# Minibinder variants against a Rhodobacterales copper-binding protein

The target was a copper-binding protein from Rhodobacterales.

Target sequence: MQPYRTAMASVAFALATSTAFAGAGHDGGHGGEHAAMMGQPGNPAKADRIVEVSMTEMAFEPSNIQAMEGETITFVVSNDGEFVHEFNLGTEKMWQGHMDEMMKMMDTGMMTVDEVNHDKMMQAGMMHDDANSVLLEPGQTAKVTWTFGKKTEIGFACNVPGHRESGMVGDITFVKQVLPSS

Starting binder: MSRRGRRSERRYQRRRDRRIARVLAKLALILQKLGRPEAEMILGFAARFAGRPLTFEEAAELLRE

Here is the predicted structure of the unmutated complex.
Amino acid sequence: MQPYRTAMASVAFALATSTAFAGAGHDGGHGGEHAAMMGQPGNPAKADRIVEVSMTEMAFEPSNIQAMEGETITFVVSNDGEFVHEFNLGTEKMWQGHMDEMMKMMDTGMMTVDEVNHDKMMQAGMMHDDANSVLLEPGQTAKVTWTFGKKTEIGFACNVPGHRESGMVGDITFVKQVLPSS
Amino acid sequence: MSRRGRRSERRYQRRRDRRIARVLAKLALILQKLGRPEAEMILGFAARFAGRPLTFEEAAELLRE
Repeated sequence: MQPYRTAMASVAFALATSTAFAGAGHDGGHGGEHAAMMGQPGNPAKADRIVEVSMTEMAFEPSNIQAMEGETITFVVSNDGEFVHEFNLGTEKMWQGHMDEMMKMMDTGMMTVDEVNHDKMMQAGMMHDDANSVLLEPGQTAKVTWTFGKKTEIGFACNVPGHRESGMVGDITFVKQVLPSS
Repeated sequence: MSRRGRRSERRYQRRRDRRIARVLAKLALILQKLGRPEAEMILGFAARFAGRPLTFEEAAELLRE
């Protein structure tokens, strides 16, 4: 006998052990189906274009960014302001829950109005590694690579307490790459 | 019962608004010290969350509370 022993003998286990857990959350966020509809983390090596975004006190420049369904964009985000700012790709529903976490970061000294304590955030296991966002001190630059899904209410915002409420929000406008050039 | 739930929600929201107002008041005062024109705009947002108009002196008083 035992073809089953041979089949059990790790034909599936060599590399497939990682695939057996593909269904576990990929970025640790809540609402996996909603996140999948708004898109997913993108591969920087396969970005279709690069978009530079500047953050200043309560504004993004540009404040409206065009995207196509299925497009992979690398956002190069710089904090050109005086305070900590966040570039967070998401929906208003997602941002409401994220605000509570940002308030905890301020309450525990992981973040101040102008500093981010990355060591404290790592030690506390807080959201410093989300693929859809970056949290930057003044003068810092970082990248977010995102592959957009179908048209949805996705935008970008700063969820540092008070900033989104002060108007620090940007829009994603979906356009079609359909017509041949005339 | 639903009345008690609504009362607890309003107290939570008022506490959250006061914390946001203090963050914005601090930002406004820092921007004012730096001579940044955004200071007045941020002061206006602090006033919205504080539920009353604010001068920069009143924003400083809010932080001392």

Nothing here was measured; every structure and outcome is a computed prediction.

## Mutant 1

L34→F in binder helix 1 and F45→Y in helix 2 left predicted binding about level. Neither the start nor this mutant could be placed reliably on the target, so there were no contacts to compare. The start remained the parent.

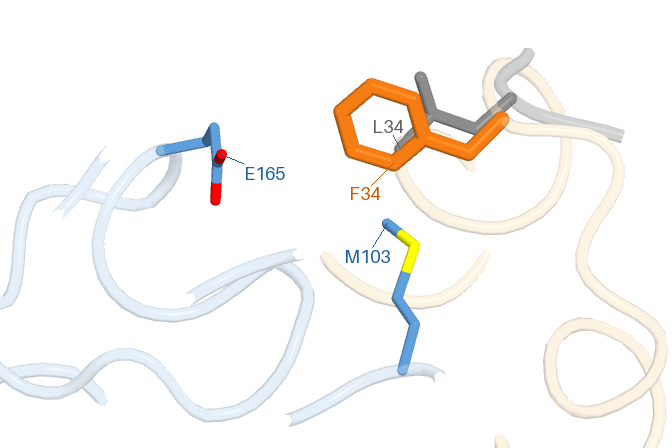
L34→F with target M103 and E165, the old binder laid onto the new pose (old side chain gray, new orange, target residues blue). Each close-up shows one of several predicted models, with close polar atoms joined by dashes; the text follows the consensus of the predictions, so the two can differ.

## Mutant 2

With L34→R, computed binding went up sharply. The binder now took a defined pose, with R34 forming a salt bridge to E82 in a target loop. That charge pairing, unavailable to leucine or phenylalanine, probably anchored helix 1. This mutant became the parent.

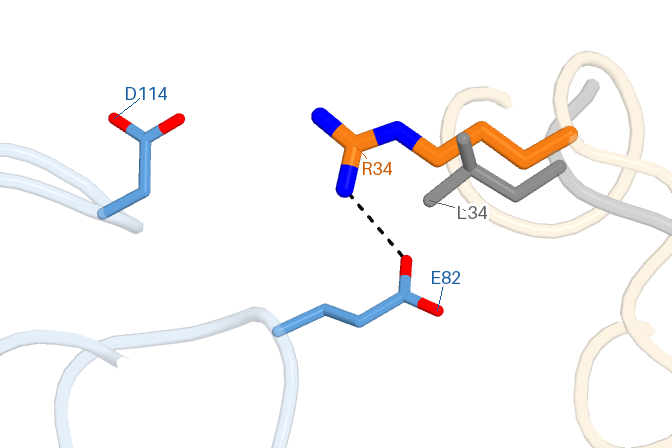
L34→R with target E82 and D114.

## Mutant 3

I20→V, in helix 1, was predicted to impair binding. Isoleucine had rested against target M99 and E165, whereas valine only grazed these, M103 and G162. Being one carbon shorter, it apparently underfilled the site. The parent was kept.

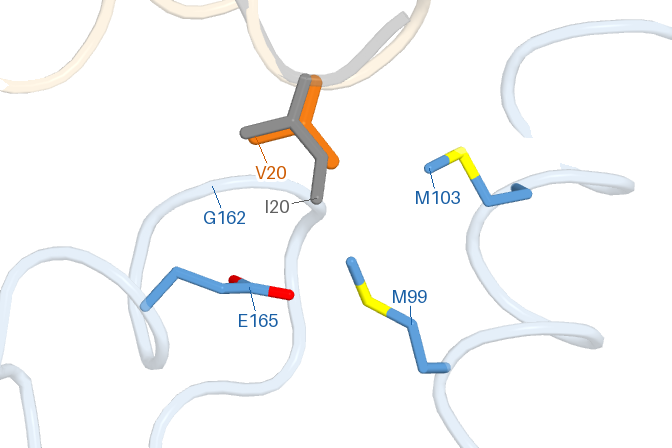
I20→V among target M99, M103, G162 and E165.

## Mutant 4

L24→T in helix 1 with R48→Y in helix 2 was far inferior by the score and was dropped. Threonine traded leucine's packing on target G162 for glancing contact with F83 and V113, while tyrosine lost arginine's light touch on target E165 and S166. The pose shifted, costing binder Y12 its hydrogen bond to target D100 and binder R16 its packing on target M99.

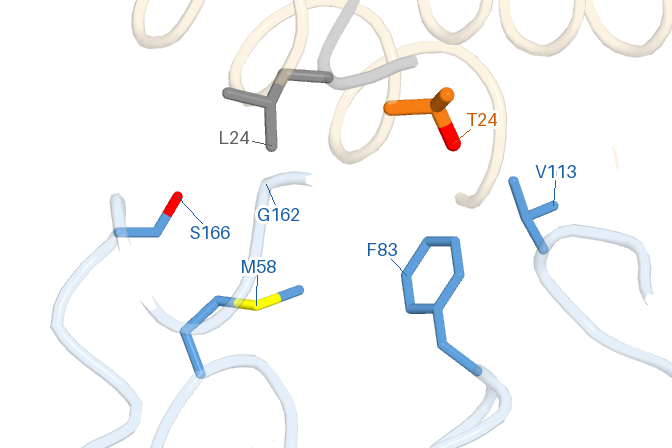
L24→T with target F83, V113 and G162.

## Mutant 5

Predicted affinity was much lower with R34→G and M41→Q, so the parent stood. Glycine gave up the salt bridge to target E82, and binder R36 stopped packing against that glutamate. In helix 2, glutamine lost only a faint contact with target E57, making position 34 the likelier cause, though it was not isolated.

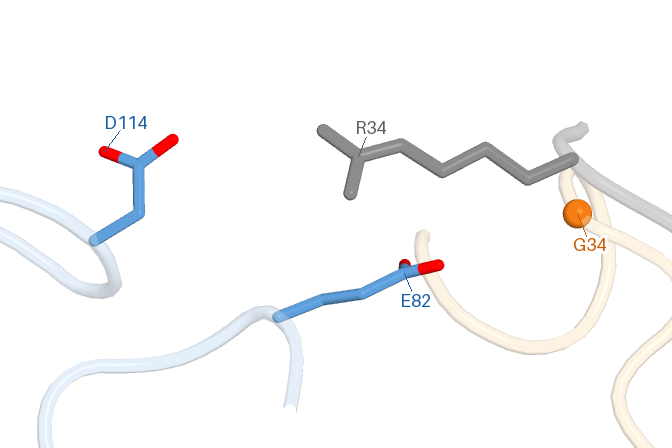
R34→G with target E82 and D114.

## Mutant 6

R19→E in helix 1, paired with R48→Y, was predicted to diminish binding and was not retained. Glutamate still lay against target M103 but lost the salt bridge to target D107, whose like charge may have repelled it. Binder Y48 again found no lasting contact, so either substitution could have contributed.

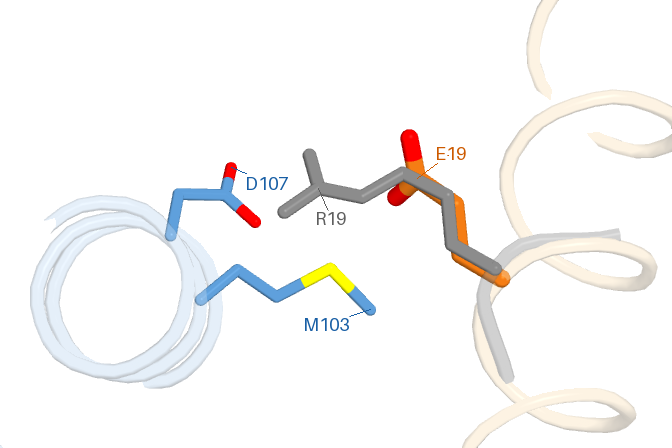
R19→E beside target M103 and D107.

## Mutant 7

Computed binding went down steeply with I30→W in helix 1. Isoleucine had packed against target F83, but the mutant had no dependable pose, suggesting too little room for an indole ring. The parent kept I30.

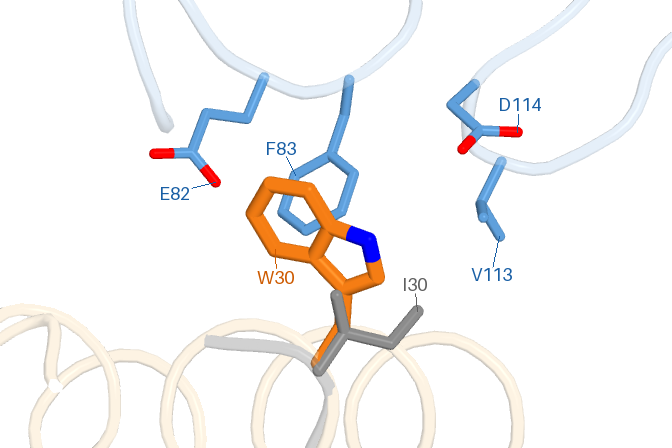
I30→W laid onto the parent's pose, with target E82, F83, V113 and D114.

## Mutant 8

Together, the helix 1 substitutions L27→T and R34→A were predicted to impair binding severely and were discarded. L27 had nestled against target F83 and V113, and R34 had paired with target E82. Shrinking one and removing the other's charge probably weakened both patches, and no reliable pose remained.

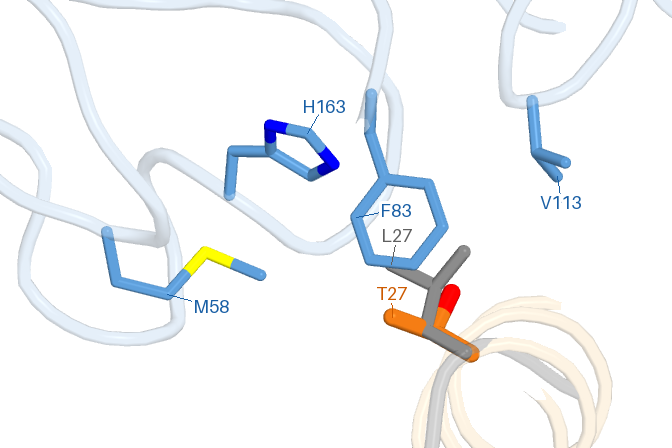
L27→T laid onto the parent's pose, with target M58, F83, V113 and H163.

## Mutant 9

L24→Y with R36→G, in the binder's loop, gave far lower predicted affinity, leaving the parent in place. L24 had sat against target G162, while R36 had packed and salt-bridged with target E82. The mutant's placement was uncertain; crowding by tyrosine and loss of the charge pair were both plausible causes.

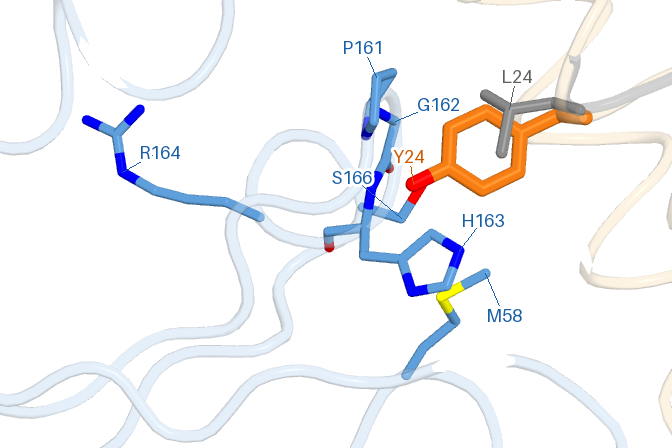
L24→Y laid onto the parent's pose, near target M58, G162 and S166.

## Mutant 10

R19→F and K26→L, both in helix 1, were predicted to boost binding. Phenylalanine gave up the salt bridge to target D107 but extended its packing beyond M103 to M106, D107 and P161. An aromatic ring plausibly suited this methionine-rich surface. Leucine lay against target V113, as lysine had. Both substitutions entered the new parent, their separate shares unresolved.

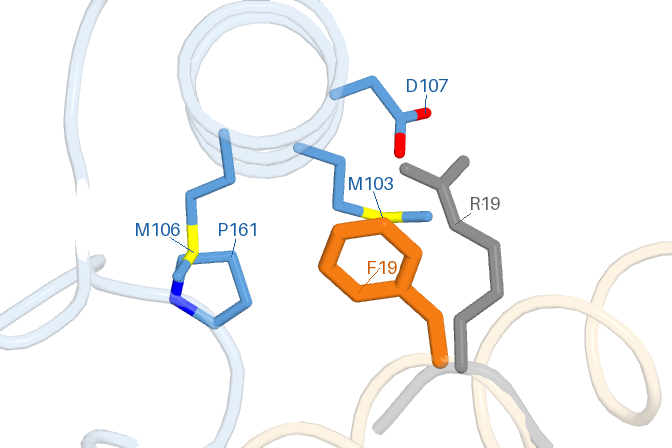
R19→F with target M103, M106, D107 and P161.

## Mutant 11

F19→V was inferior by the score. Valine reached only target M103, losing M106, D107 and P161. Hydrophobicity alone seemed insufficient without the size to span the patch, and the parent retained F19.

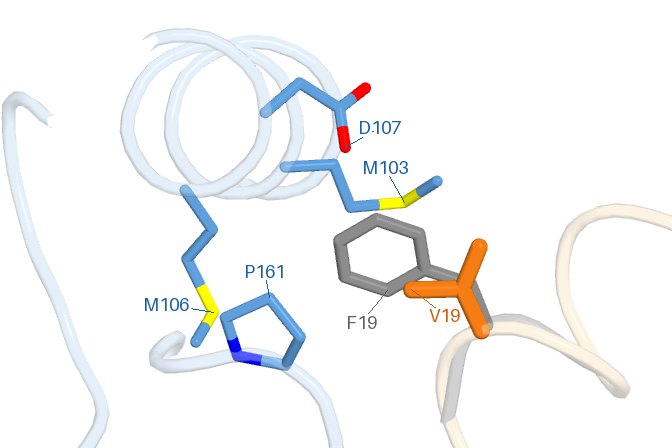
F19→V with target M103, M106, D107 and P161.

## Mutant 12

I20→E sent computed binding far down and was rejected. Isoleucine had fitted against target M99, G162 and E165; with glutamate, no trustworthy pose emerged. Partly burying a carboxylate beside target E165 probably incurred both desolvation and repulsion.

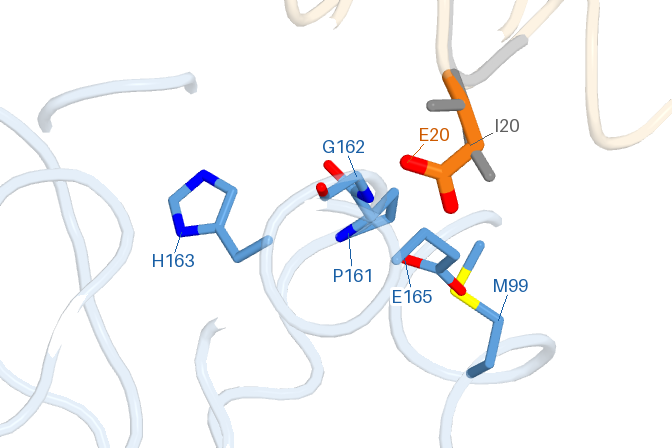
I20→E laid onto the parent's pose, near target M99, G162 and E165.

## Mutant 13

Predicted affinity was essentially unchanged by R16→M in helix 1. Arginine had formed a salt bridge with target E165 but sat near the like charge of target R164. Methionine instead packed against target M99 and M103, and binder R48 gained a hydrogen bond to the backbone of target E165. Gains and losses apparently cancelled, and the parent stayed.

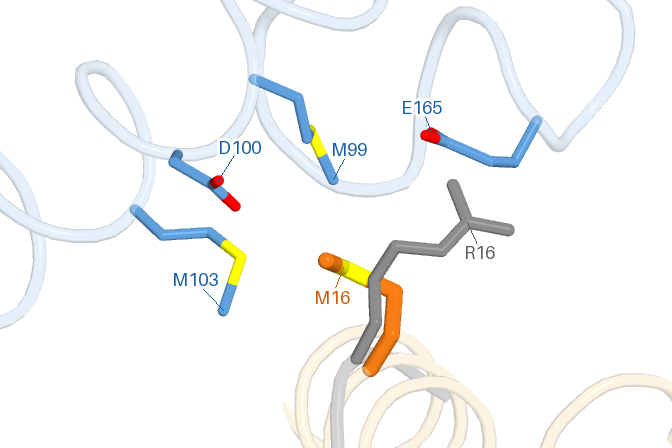
R16→M with target M99, D100, M103 and E165.

## Mutant 14

L27→W plus R34→Y was predicted to diminish binding greatly, and neither was kept. The parent's L27 had contacted target F83 and V113, and its R34 had bridged to target E82. The mutant lacked a settled pose, perhaps because tryptophan was too bulky, because tyrosine carried no positive charge, or both.

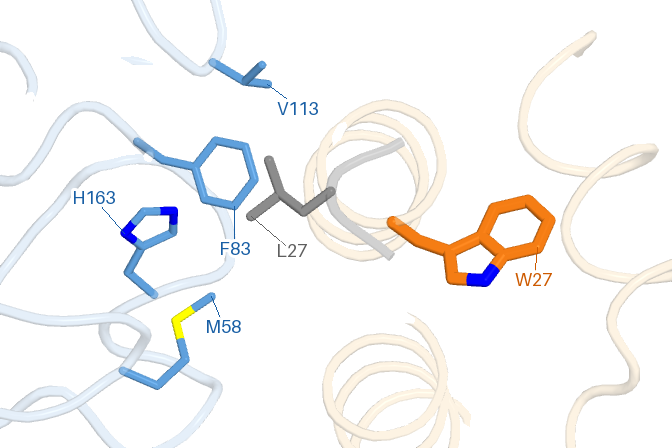
L27→W laid onto the parent's pose, with target M58, F83, V113 and H163.

## Mutant 15

The mutant carrying I20→H and R34→H was markedly inferior by the score and was set aside. It could not be positioned with confidence. Polar and mostly neutral, histidine was probably a poor replacement both for isoleucine against target M99, G162 and E165 and for arginine opposite target E82.

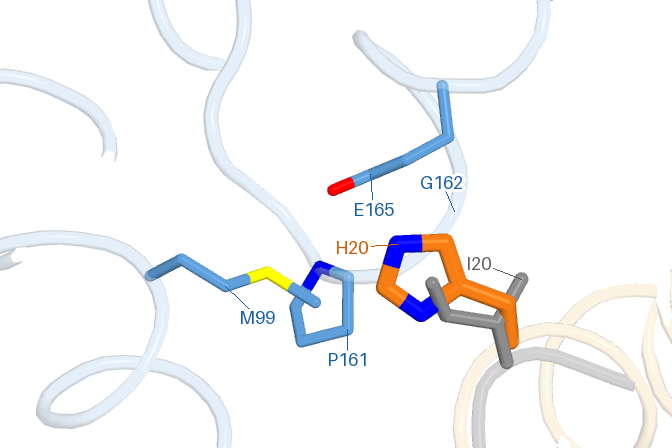
I20→H laid onto the parent's pose, with target M99, P161, G162 and E165.

## Mutant 16

With L24→D and R36→E, predicted affinity was much lower, and the parent was unchanged. No convincing pose remained. Aspartate put a charge where leucine had covered target G162, and glutamate reversed the charge that had paired with target E82. Either could have destabilized the interface.

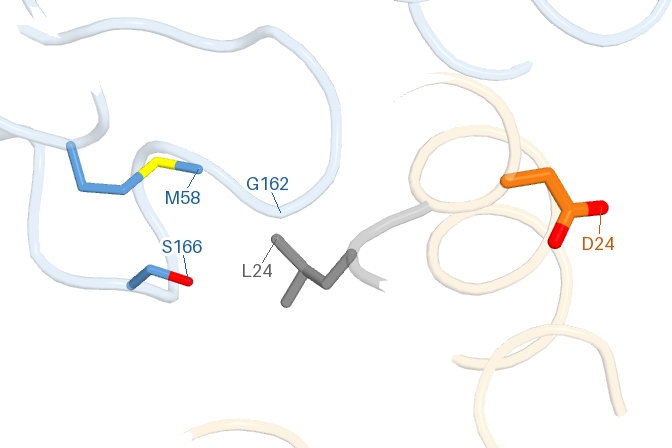
L24→D laid onto the parent's pose, with target M58, G162 and S166.

## Mutant 17

R16→V with L27→E was predicted to improve binding, and this mutant became the parent. Valine exchanged arginine's mixed electrostatics near target R164 and E165 for packing on M99 and M103. Glutamate preserved leucine's contacts with target F83 and V113 while adding packing and a hydrogen bond to H163. Binder L31 gained contact with target E82, and binder I20 gained target P161 but lost M99.

Similar packing by methionine at position 16 had been neutral, which hinted that the new hydrogen bond mattered, but neither substitution was tested alone.

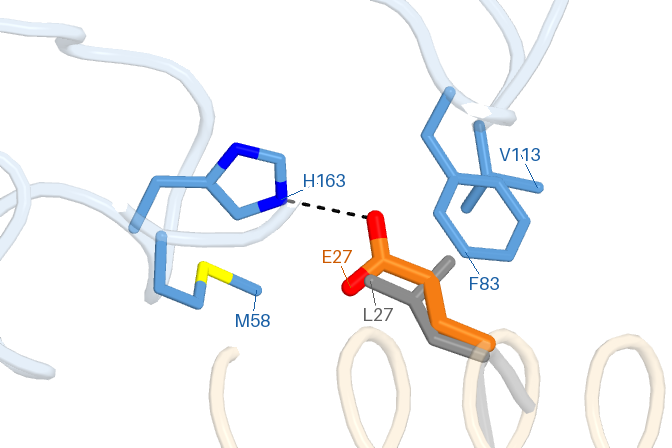
L27→E with target M58, F83, V113 and H163.

## Mutant 18

Computed binding held about steady with F45→H. Histidine kept phenylalanine's contact with target S166 but lost M58, suggesting that this helix 2 contact with the methionine contributed little. The substitution was not carried forward.

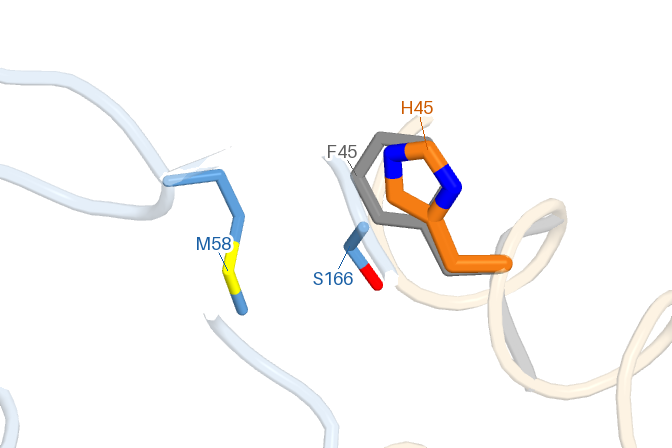
F45→H with target M58 and S166.

## The best design and what the predictions favor

Mutant 17 was the best overall and far superior to the start by the score. It carried R16→V, R19→F, K26→L, L27→E and L34→R, and its interface was predicted with confidence.

Final binder: MSRRGRRSERRYQRRVDRFIARVLALEALILQKRGRPEAEMILGFAARFAGRPLTFEEAAELLRE

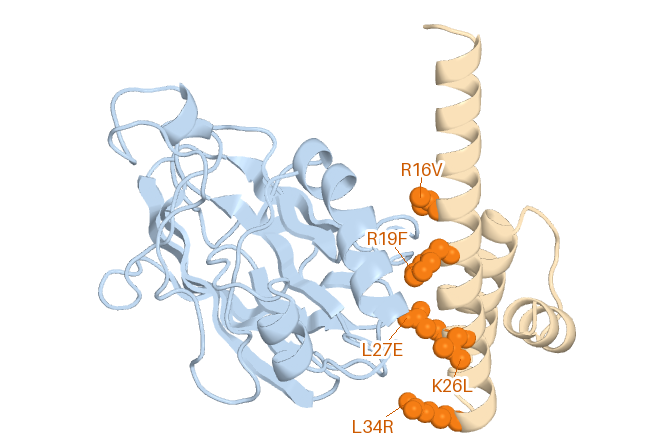
The final complex, with the target pale blue, the binder pale orange and side chains differing from the start as orange spheres.

The predictions favor an interface carried mainly by binder helix 1, with positive charge at one end. R34, the clearest single gain, pairs with target E82 and D114, and the binder's loop residue R36 also pairs with E82. Toward the other end, binder Y12 and R15 engage target D100, though neither was varied.

Between them, the favored side chains are mostly hydrophobic and closely sized: a broad ring at 19 over target M103, M106 and P161, isoleucine at 20 and leucine at 24 against target G162, and isoleucine at 30 against target F83. On evidence from paired substitutions, position 27 suits a glutamate that hydrogen-bonds to target H163, with valine at 16 and leucine at 26. Positions 16 and 45 appear comparatively tolerant.

The predictions disfavor shrinking 19 or 20, placing an acid at 20, and putting tryptophan at 30. Mutants that replaced L24, R34 or R36 also fared much worse, although each carried a second substitution.